# Substitutions in a minibinder against an invasion associated locus B family protein

The target is an invasion associated locus B family protein from Hyphomicrobiales.

Target sequence: MTCKLSTATRSVIASAFFVAGMAGVAFAQDSSGDASQAQPPKGWFKACTKQADNDVCITQNLKAASNGQLVTAVGLITVKGKANQKLLQVSVPSARLIQPGIAMQIDDNKKQQLGYAVCMPDKCVAEVPLSDGLVNAFKRGGQVTFTSVNFRRQPNPVEVSLKGFTDAFEGAPMKQSELQQRQKLLQQQMQKKADTARQQLEQAQEKAKKQGN

Starting binder sequence: MKENVTKEDIIKFLSELAKKNPEAKELLELLIEQVKESELTEEDYKTFELVYEAYKSGDKLGFFFNFYRFFTRFGGDEYFFLFIFVFLQLLRQ

The two are predicted to dock like this:
Amino acid sequence: MTCKLSTATRSVIASAFFVAGMAGVAFAQDSSGDASQAQPPKGWFKACTKQADNDVCITQNLKAASNGQLVTAVGLITVKGKANQKLLQVSVPSARLIQPGIAMQIDDNKKQQLGYAVCMPDKCVAEVPLSDGLVNAFKRGGQVTFTSVNFRRQPNPVEVSLKGFTDAFEGAPMKQSELQQRQKLLQQQMQKKADTARQQLEQAQEKAKKQGN
Amino acid sequence: MKENVTKEDIIKFLSELAKKNPEAKELLELLIEQVKESELTEEDYKTFELVYEAYKSGDKLGFFFNFYRFFTRFGGDEYFFLFIFVFLQLLRQ
């Protein structure tokens, strides 16, 4: 299962490969008091960056399985400024049949097929233009179901609640400092686990030396 | 013998990219902070070497895919769509 890449693109990755807004610091963002959580935000949230003359906002939901593994993510991308554009992106784990794409259904509405645009080693991403009608359907809906087709040709539906979507989409973006702080806490927890495992190994090796006498 | 890439070499390279690419500056600075605070594995160093070799040779697709592999070792899932949006936009322009 391979990701399709357009070869007609002027690939200036070193010059403009990431669109982190120059004025991201200008969003006076402060999420003090929220440092206790080491997980990505649950439910719908919005983050924005500034890119030259454009504001890029992404309203997203990161759906995880009960074991914490990410199983579907959905992002509504709004670009405002010199360029004006709206996109829907949906990611699923790799090892999916490409041709069926991802079926999207809001409540009992008509299903819409989303075509895959790229597959990364761990995820495949479908993308379509985001119409005002689709935004309104997200605002009024109760849930949206994304169905990919696995390598055994079985449908794999994932339900995402639309509760909180309108508030996130229309509200203020999550503060950049809050996102950074949550990632920092997660890294510190992973480092602690690695240090503990190393200490336990060292203690077991010291025991083995003493008992091998 | 040949020189091994250090953590400081990686941070210097990312810092230079951030200066040359103002649109990516904020995300690159976040990545730099995470690299500084992490213990890098041998695999992380090998992935970065592939990033650097692709950069030097002008292999733009190799740079993107190896940079993605490096980025996902340190970046959170919440930045994934921003990363993909930039990549797809560049490929279509």

Every structure and change in binding described here is a computational prediction, not an experimental observation.

## Trial 1: K to M at position 20, L to I at 28, Q to I at 93

Predicted binding is essentially unchanged, so the starting design remains the incumbent. Binder K20 only grazes target S15, while L28, Q93 and all three replacements lack lasting target contacts. The pose moves, trading some contacts elsewhere for others.

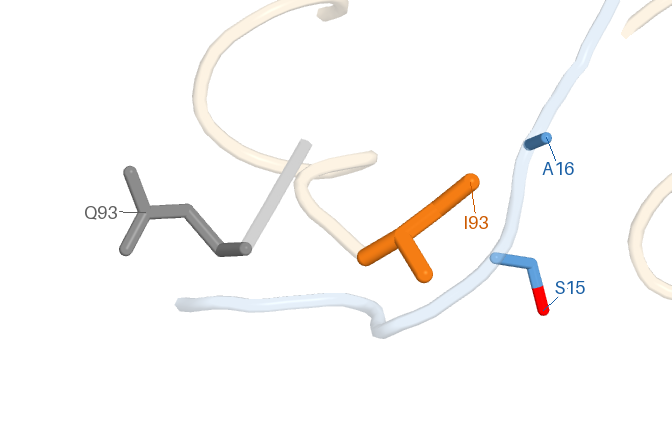
Q to I at position 93 near target S15 and A16, with the old binder overlaid on the new pose (old side chain gray, new orange, target residues blue). Each close-up shows one of several predicted models, with close polar atoms joined by dashes; the text follows the consensus of the predictions, so the two can differ.

## Trial 2: K to S at position 60

The predicted effect is negative. Neither side chain holds a contact with the target, so although the pose moves, the contacts do not explain the loss.

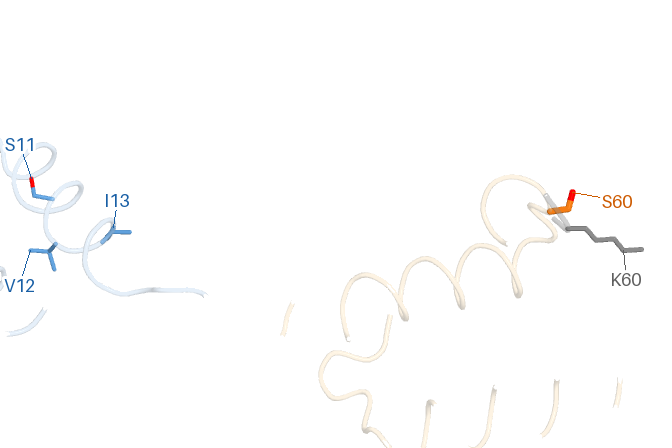
K to S at position 60, with target S11, V12 and I13.

## Trial 3: L to V at position 91

This ranks level with the incumbent and is not kept. Neither residue engages the target consistently, so shortening the side chain presumably costs little.

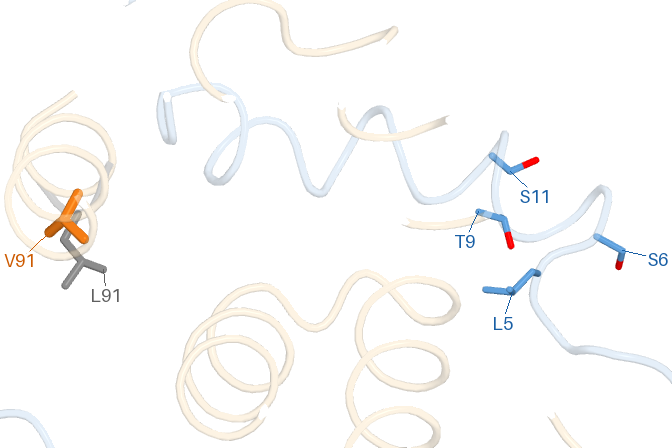
L to V at position 91, with target L5, S6, T9 and S11.

## Trial 4: A to M at position 24, Y to W at 68, F to Y at 74, G to N at 76

Predicted binding is weaker. Binder Y68 lies against target M120, P121 and D122 and hydrogen-bonds to D122, whereas tryptophan keeps only M120. The other three positions have marginal contacts at most. Losing the tyrosine is therefore the likeliest cause, though it is not tested alone.

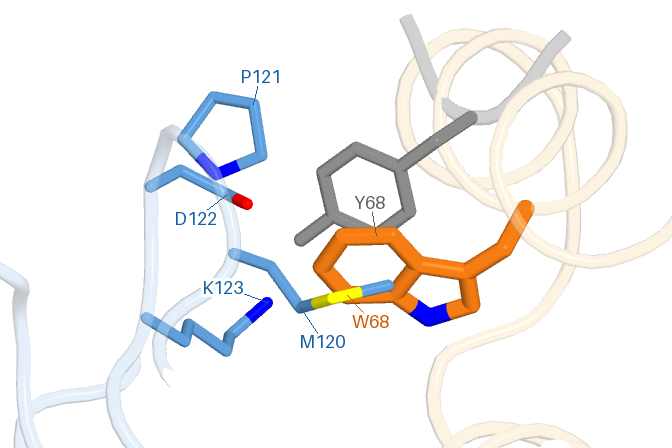
Y to W at position 68, with target M120, P121, D122 and K123.

## Trial 5: E to K at position 26

Reversing this charge leaves predicted affinity about the same, and the incumbent stays. Binder E26 skims target T49 and Q176, and lysine skims only T49, so there is no salt bridge with the target to lose.

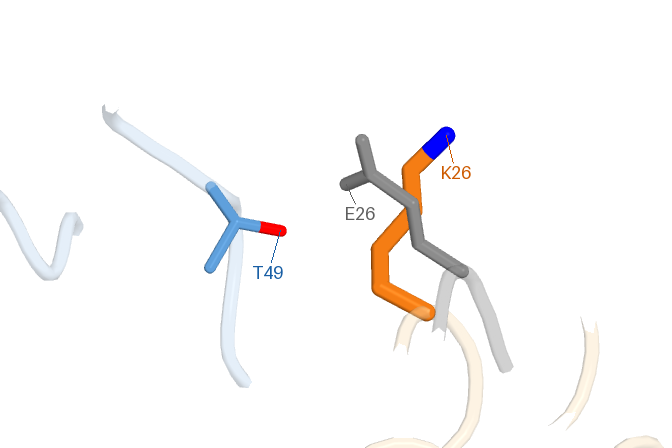
E to K at position 26 near target T49, with the old binder overlaid on the new pose.

## Trial 6: F to I at position 63

The predicted effect is neutral, and the substitution is dropped. Binder F63 rests on target F17, while isoleucine merely brushes target I13. A new contact between binder F87 and target V118 may compensate.

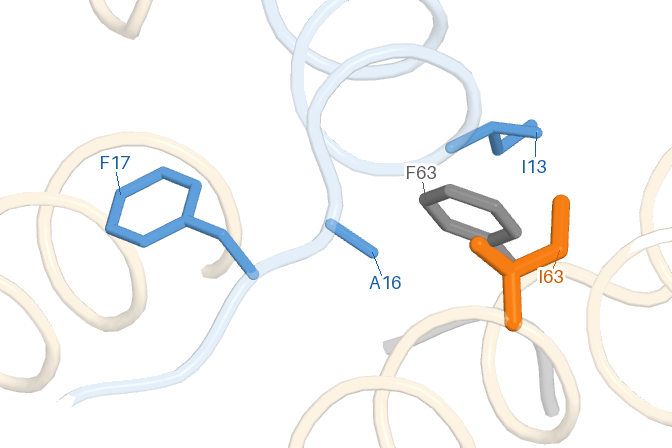
F to I at position 63, with target I13, A16 and F17.

## Trial 7: F to W at position 80

The tryptophan variant ranks lower. It keeps the contacts with target S91, K123 and V125, adds M120 and hydrogen-bonds to S91. However, the binder moves and its L82 leaves target I58. The larger ring may gain locally at the expense of how the whole helix sits.

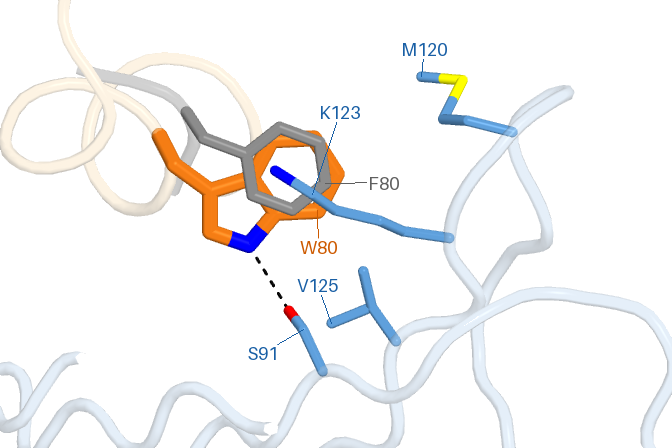
F to W at position 80, with target S91, M120, K123 and V125.

## Trial 8: F to H at position 85

Predicted binding holds steady, and phenylalanine stays. Binder F85 covers a hydrophobic patch of target V56, I77, V79 and L87. Histidine keeps only V56 but hydrogen-bonds to target Q51, which, with new contacts elsewhere, may offset the lost packing.

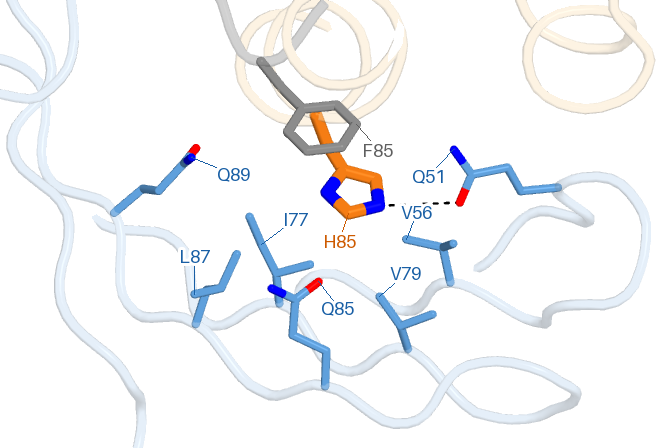
F to H at position 85, with target Q51, V56, I77, V79 and L87.

## Trial 9: L to A at position 91

Alanine makes no real difference to the ranking and is not kept. Like leucine and valine, it forms no persistent target contact, suggesting that this side chain contributes little to the interface.

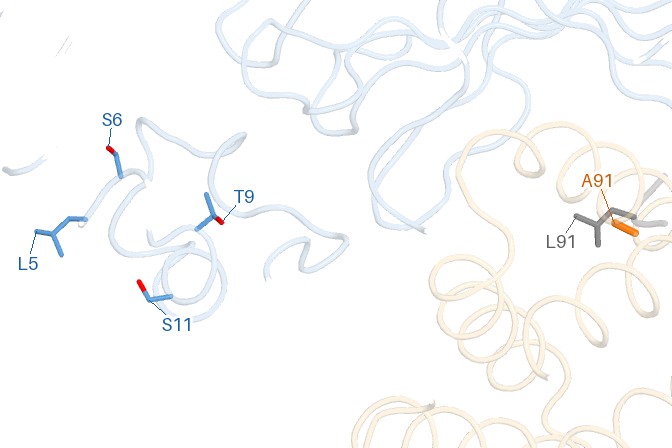
L to A at position 91, with target L5, S6, T9 and S11.

## Trial 10: F to Y at position 63, G to D at 76, F to P at 80

Predicted affinity decreases sharply. The binder cannot be placed reliably, so its new contacts are unknown. Proline is a plausible culprit because it disrupts helices and removes the ring facing target S91, K123 and V125, but the other substitutions may contribute.

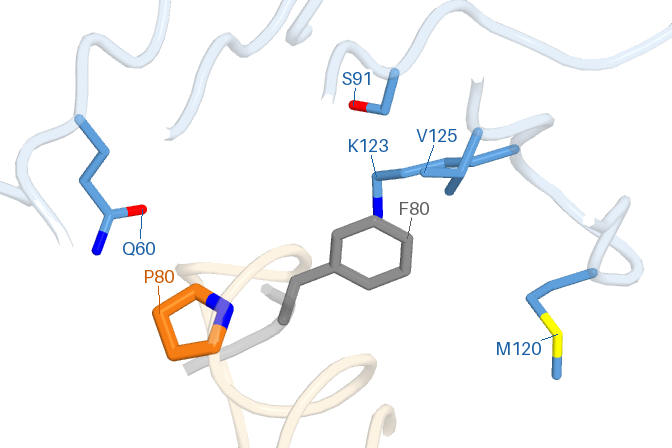
F to P at position 80, overlaid on the earlier design's pose, with target Q60, S91, M120, K123 and V125.

## Trial 11: F to M at position 65

This substitution is predicted to stabilize the complex, and the variant becomes the incumbent. Binder F65 contacts target M120, while methionine reaches both M120 and P121. A flexible hydrophobic chain may follow this strand-to-loop corner better than a rigid ring. The pose also adjusts, bringing binder E26 against target K50 and drawing binder L88 off target V118.

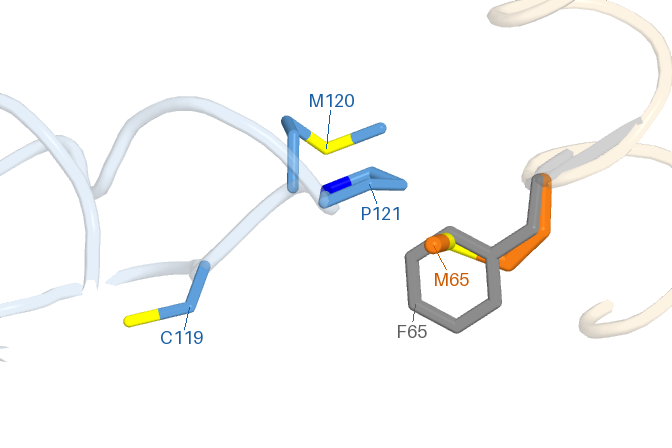
F to M at position 65 near target C119, M120 and P121, with the old binder overlaid on the new pose.

## Trial 12: E to Q at position 23, F to H at 80, L to F at 82, L to R at 88

Predicted binding is stronger, and all four substitutions join M65 in the incumbent. Binder Q23 meets target Q51 just as glutamate does. Binder H80 gives up target V125, keeps K123 and hydrogen-bonds to S91, offering tryptophan's polar interaction with less bulk.

Where binder L82 packs only against target I58, the broader F82 also spans the target strand at A47, C48 and T49. Binder R88 replaces a loosely engaged leucine and takes over the salt bridge to target E127 from binder R92. Elsewhere, binder D77 pairs with target K123. Several of these changes could help, and the trial cannot separate them.

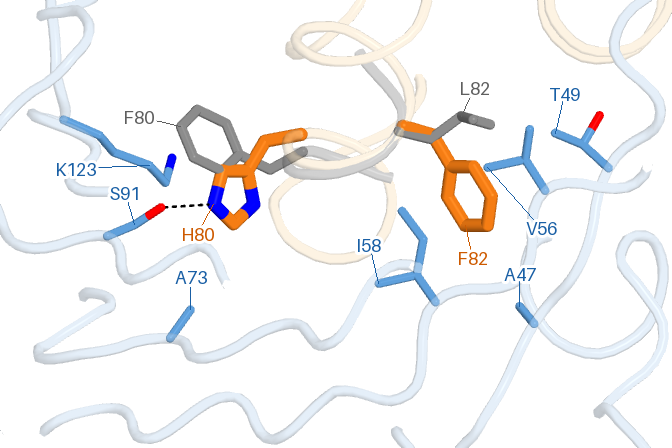
L to F at position 82 and F to H at 80, with target A47, T49, I58, S91 and K123.

## Trial 13: E to V at position 78

The ranking hardly moves, so glutamate stays. Valine retains target F45 and L179, exchanges L62 for Q183, and preserves the backbone hydrogen bond to target Q60 while adding one to Q183. The negative charge appears dispensable.

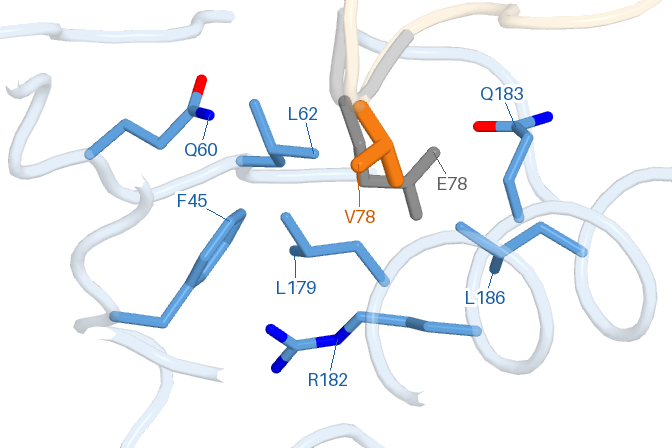
E to V at position 78, with target F45, Q60, L62, L179 and Q183.

## Trial 14: L to W at position 30, G to D at 76, H to Y at 80

The predicted effect is strongly negative. Binder W30 loses leucine's contacts with target Q176 and Q180. Binder D76 puts a charge against hydrophobic target M22, where glycine has no regular partner. Binder Y80 gains target M120 and V125 but loses the S91 hydrogen bond. Any of these could hurt, although the result fits a size limit at position 80.

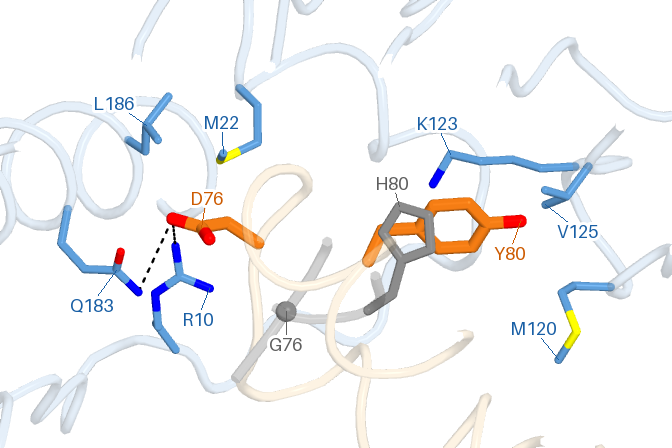
H to Y at position 80 and G to D at 76, with target M22, M120, K123 and V125.

## Trial 15: F to R at position 82

Predicted binding is much weaker. Arginine still reaches target T49 and I58 but loses A47 and C48, and binder Q89 loses its hydrogen bond to target Q51. As a lone substitution, this shows that position 82 matters, probably because a charged chain fits this uncharged surface less well than a hydrophobic ring.

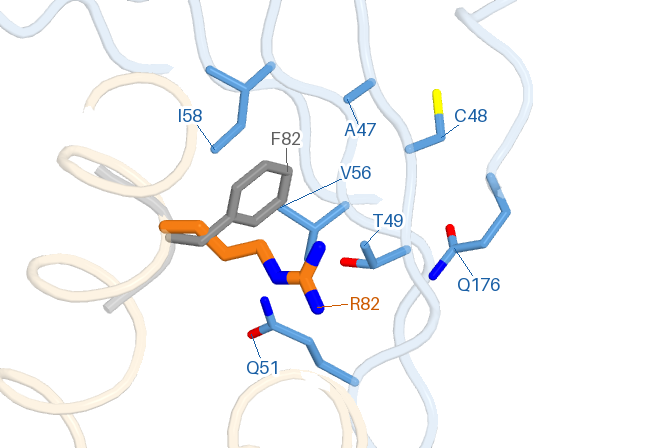
F to R at position 82, with target A47, C48, T49, Q51 and I58.

## Trial 16: R to A at position 69, G to S at 76, E to A at 78, F to Y at 85

This combination ranks far lower. Both alanines remove packing: binder A69 loses target P121, and binder A78 loses target L62 and L179. Binder S76 gains target Q183. Binder Y85 keeps its hydrophobic patch and hydrogen-bonds to target Q85. Lost packing may outweigh these gains, or the binder loop may need glycine's flexibility.

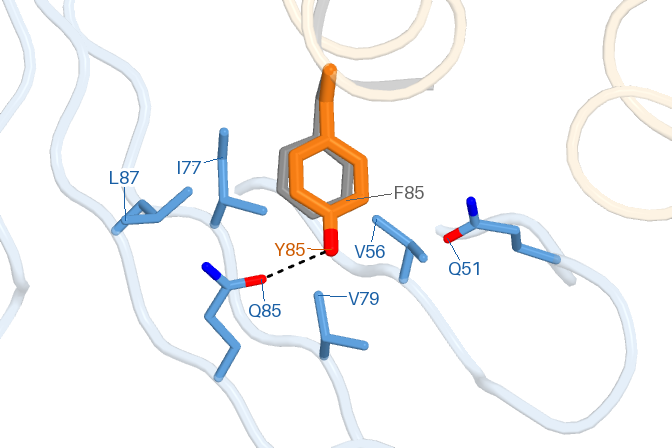
F to Y at position 85, with target V56, I77, V79, Q85 and L87.

## Trial 17: L to M at position 30, R to I at 69, V to I at 86

Predicted affinity increases, and all three substitutions enter the incumbent. Binder M30 keeps target Q180 but loses Q176. Binder I69 meets target P121 as arginine does, and binder I86 grazes target T49 as well as Q51. A nonpolar neighbor may suit the proline better, but these small contact changes do not clearly explain the gain.

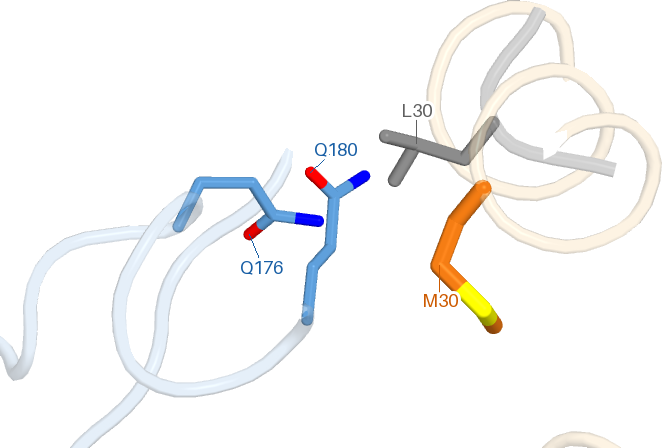
L to M at position 30, with target Q176 and Q180.

## The resulting design

The trial 17 design is the best overall and ranks far higher than the start. It carries the substitutions from trials 11, 12 and 17.

Final binder sequence: MKENVTKEDIIKFLSELAKKNPQAKELLEMLIEQVKESELTEEDYKTFELVYEAYKSGDKLGFFMNFYIFFTRFGGDEYHFFFIFIFRQLLRQ

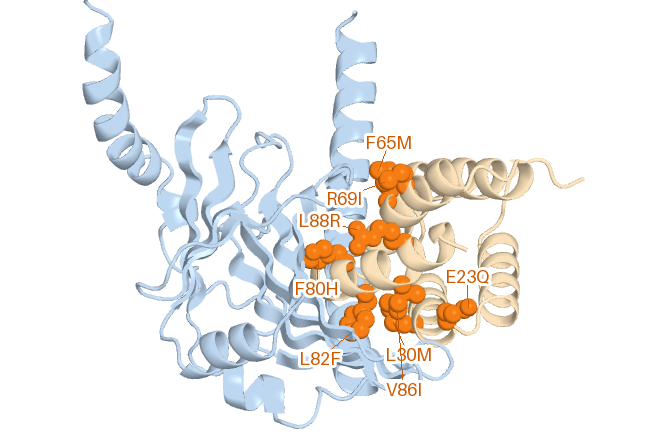
The final complex, with the target pale blue, the binder pale orange and the side chains that differ from the start as orange spheres.

## What this target wants from a binder

The predictions favor a helix that lays hydrophobic rings across the target's strands. Binder F81, never varied, sits among target I58, Q60 and A73 to G75. Binder F82 covers target A47 to T49, and binder F85 covers target V56, I77, V79 and L87, although histidine is tolerated at position 85.

Around that core, the favored design has matched polar partners: a compact binder H80 at target S91, binder R88 at target E127 and binder D77 at target K123. A second helix covers target M120 to D122 with binder F64, a flexible M65, a hydrogen-bonding Y68 and a nonpolar I69. Of the retained substitutions, only M65 shows a predicted benefit in isolation.

The predictions argue against arginine at binder position 82, tryptophan at 80 and, for unclear reasons, serine at 60. Combined trials also caution, less directly, against proline or tyrosine at 80, tryptophan at 68, trimming 69 and 78 to alanine, and replacing G76. An extra hydrogen bond does not by itself mean stronger predicted binding, so check that the surrounding packing survives.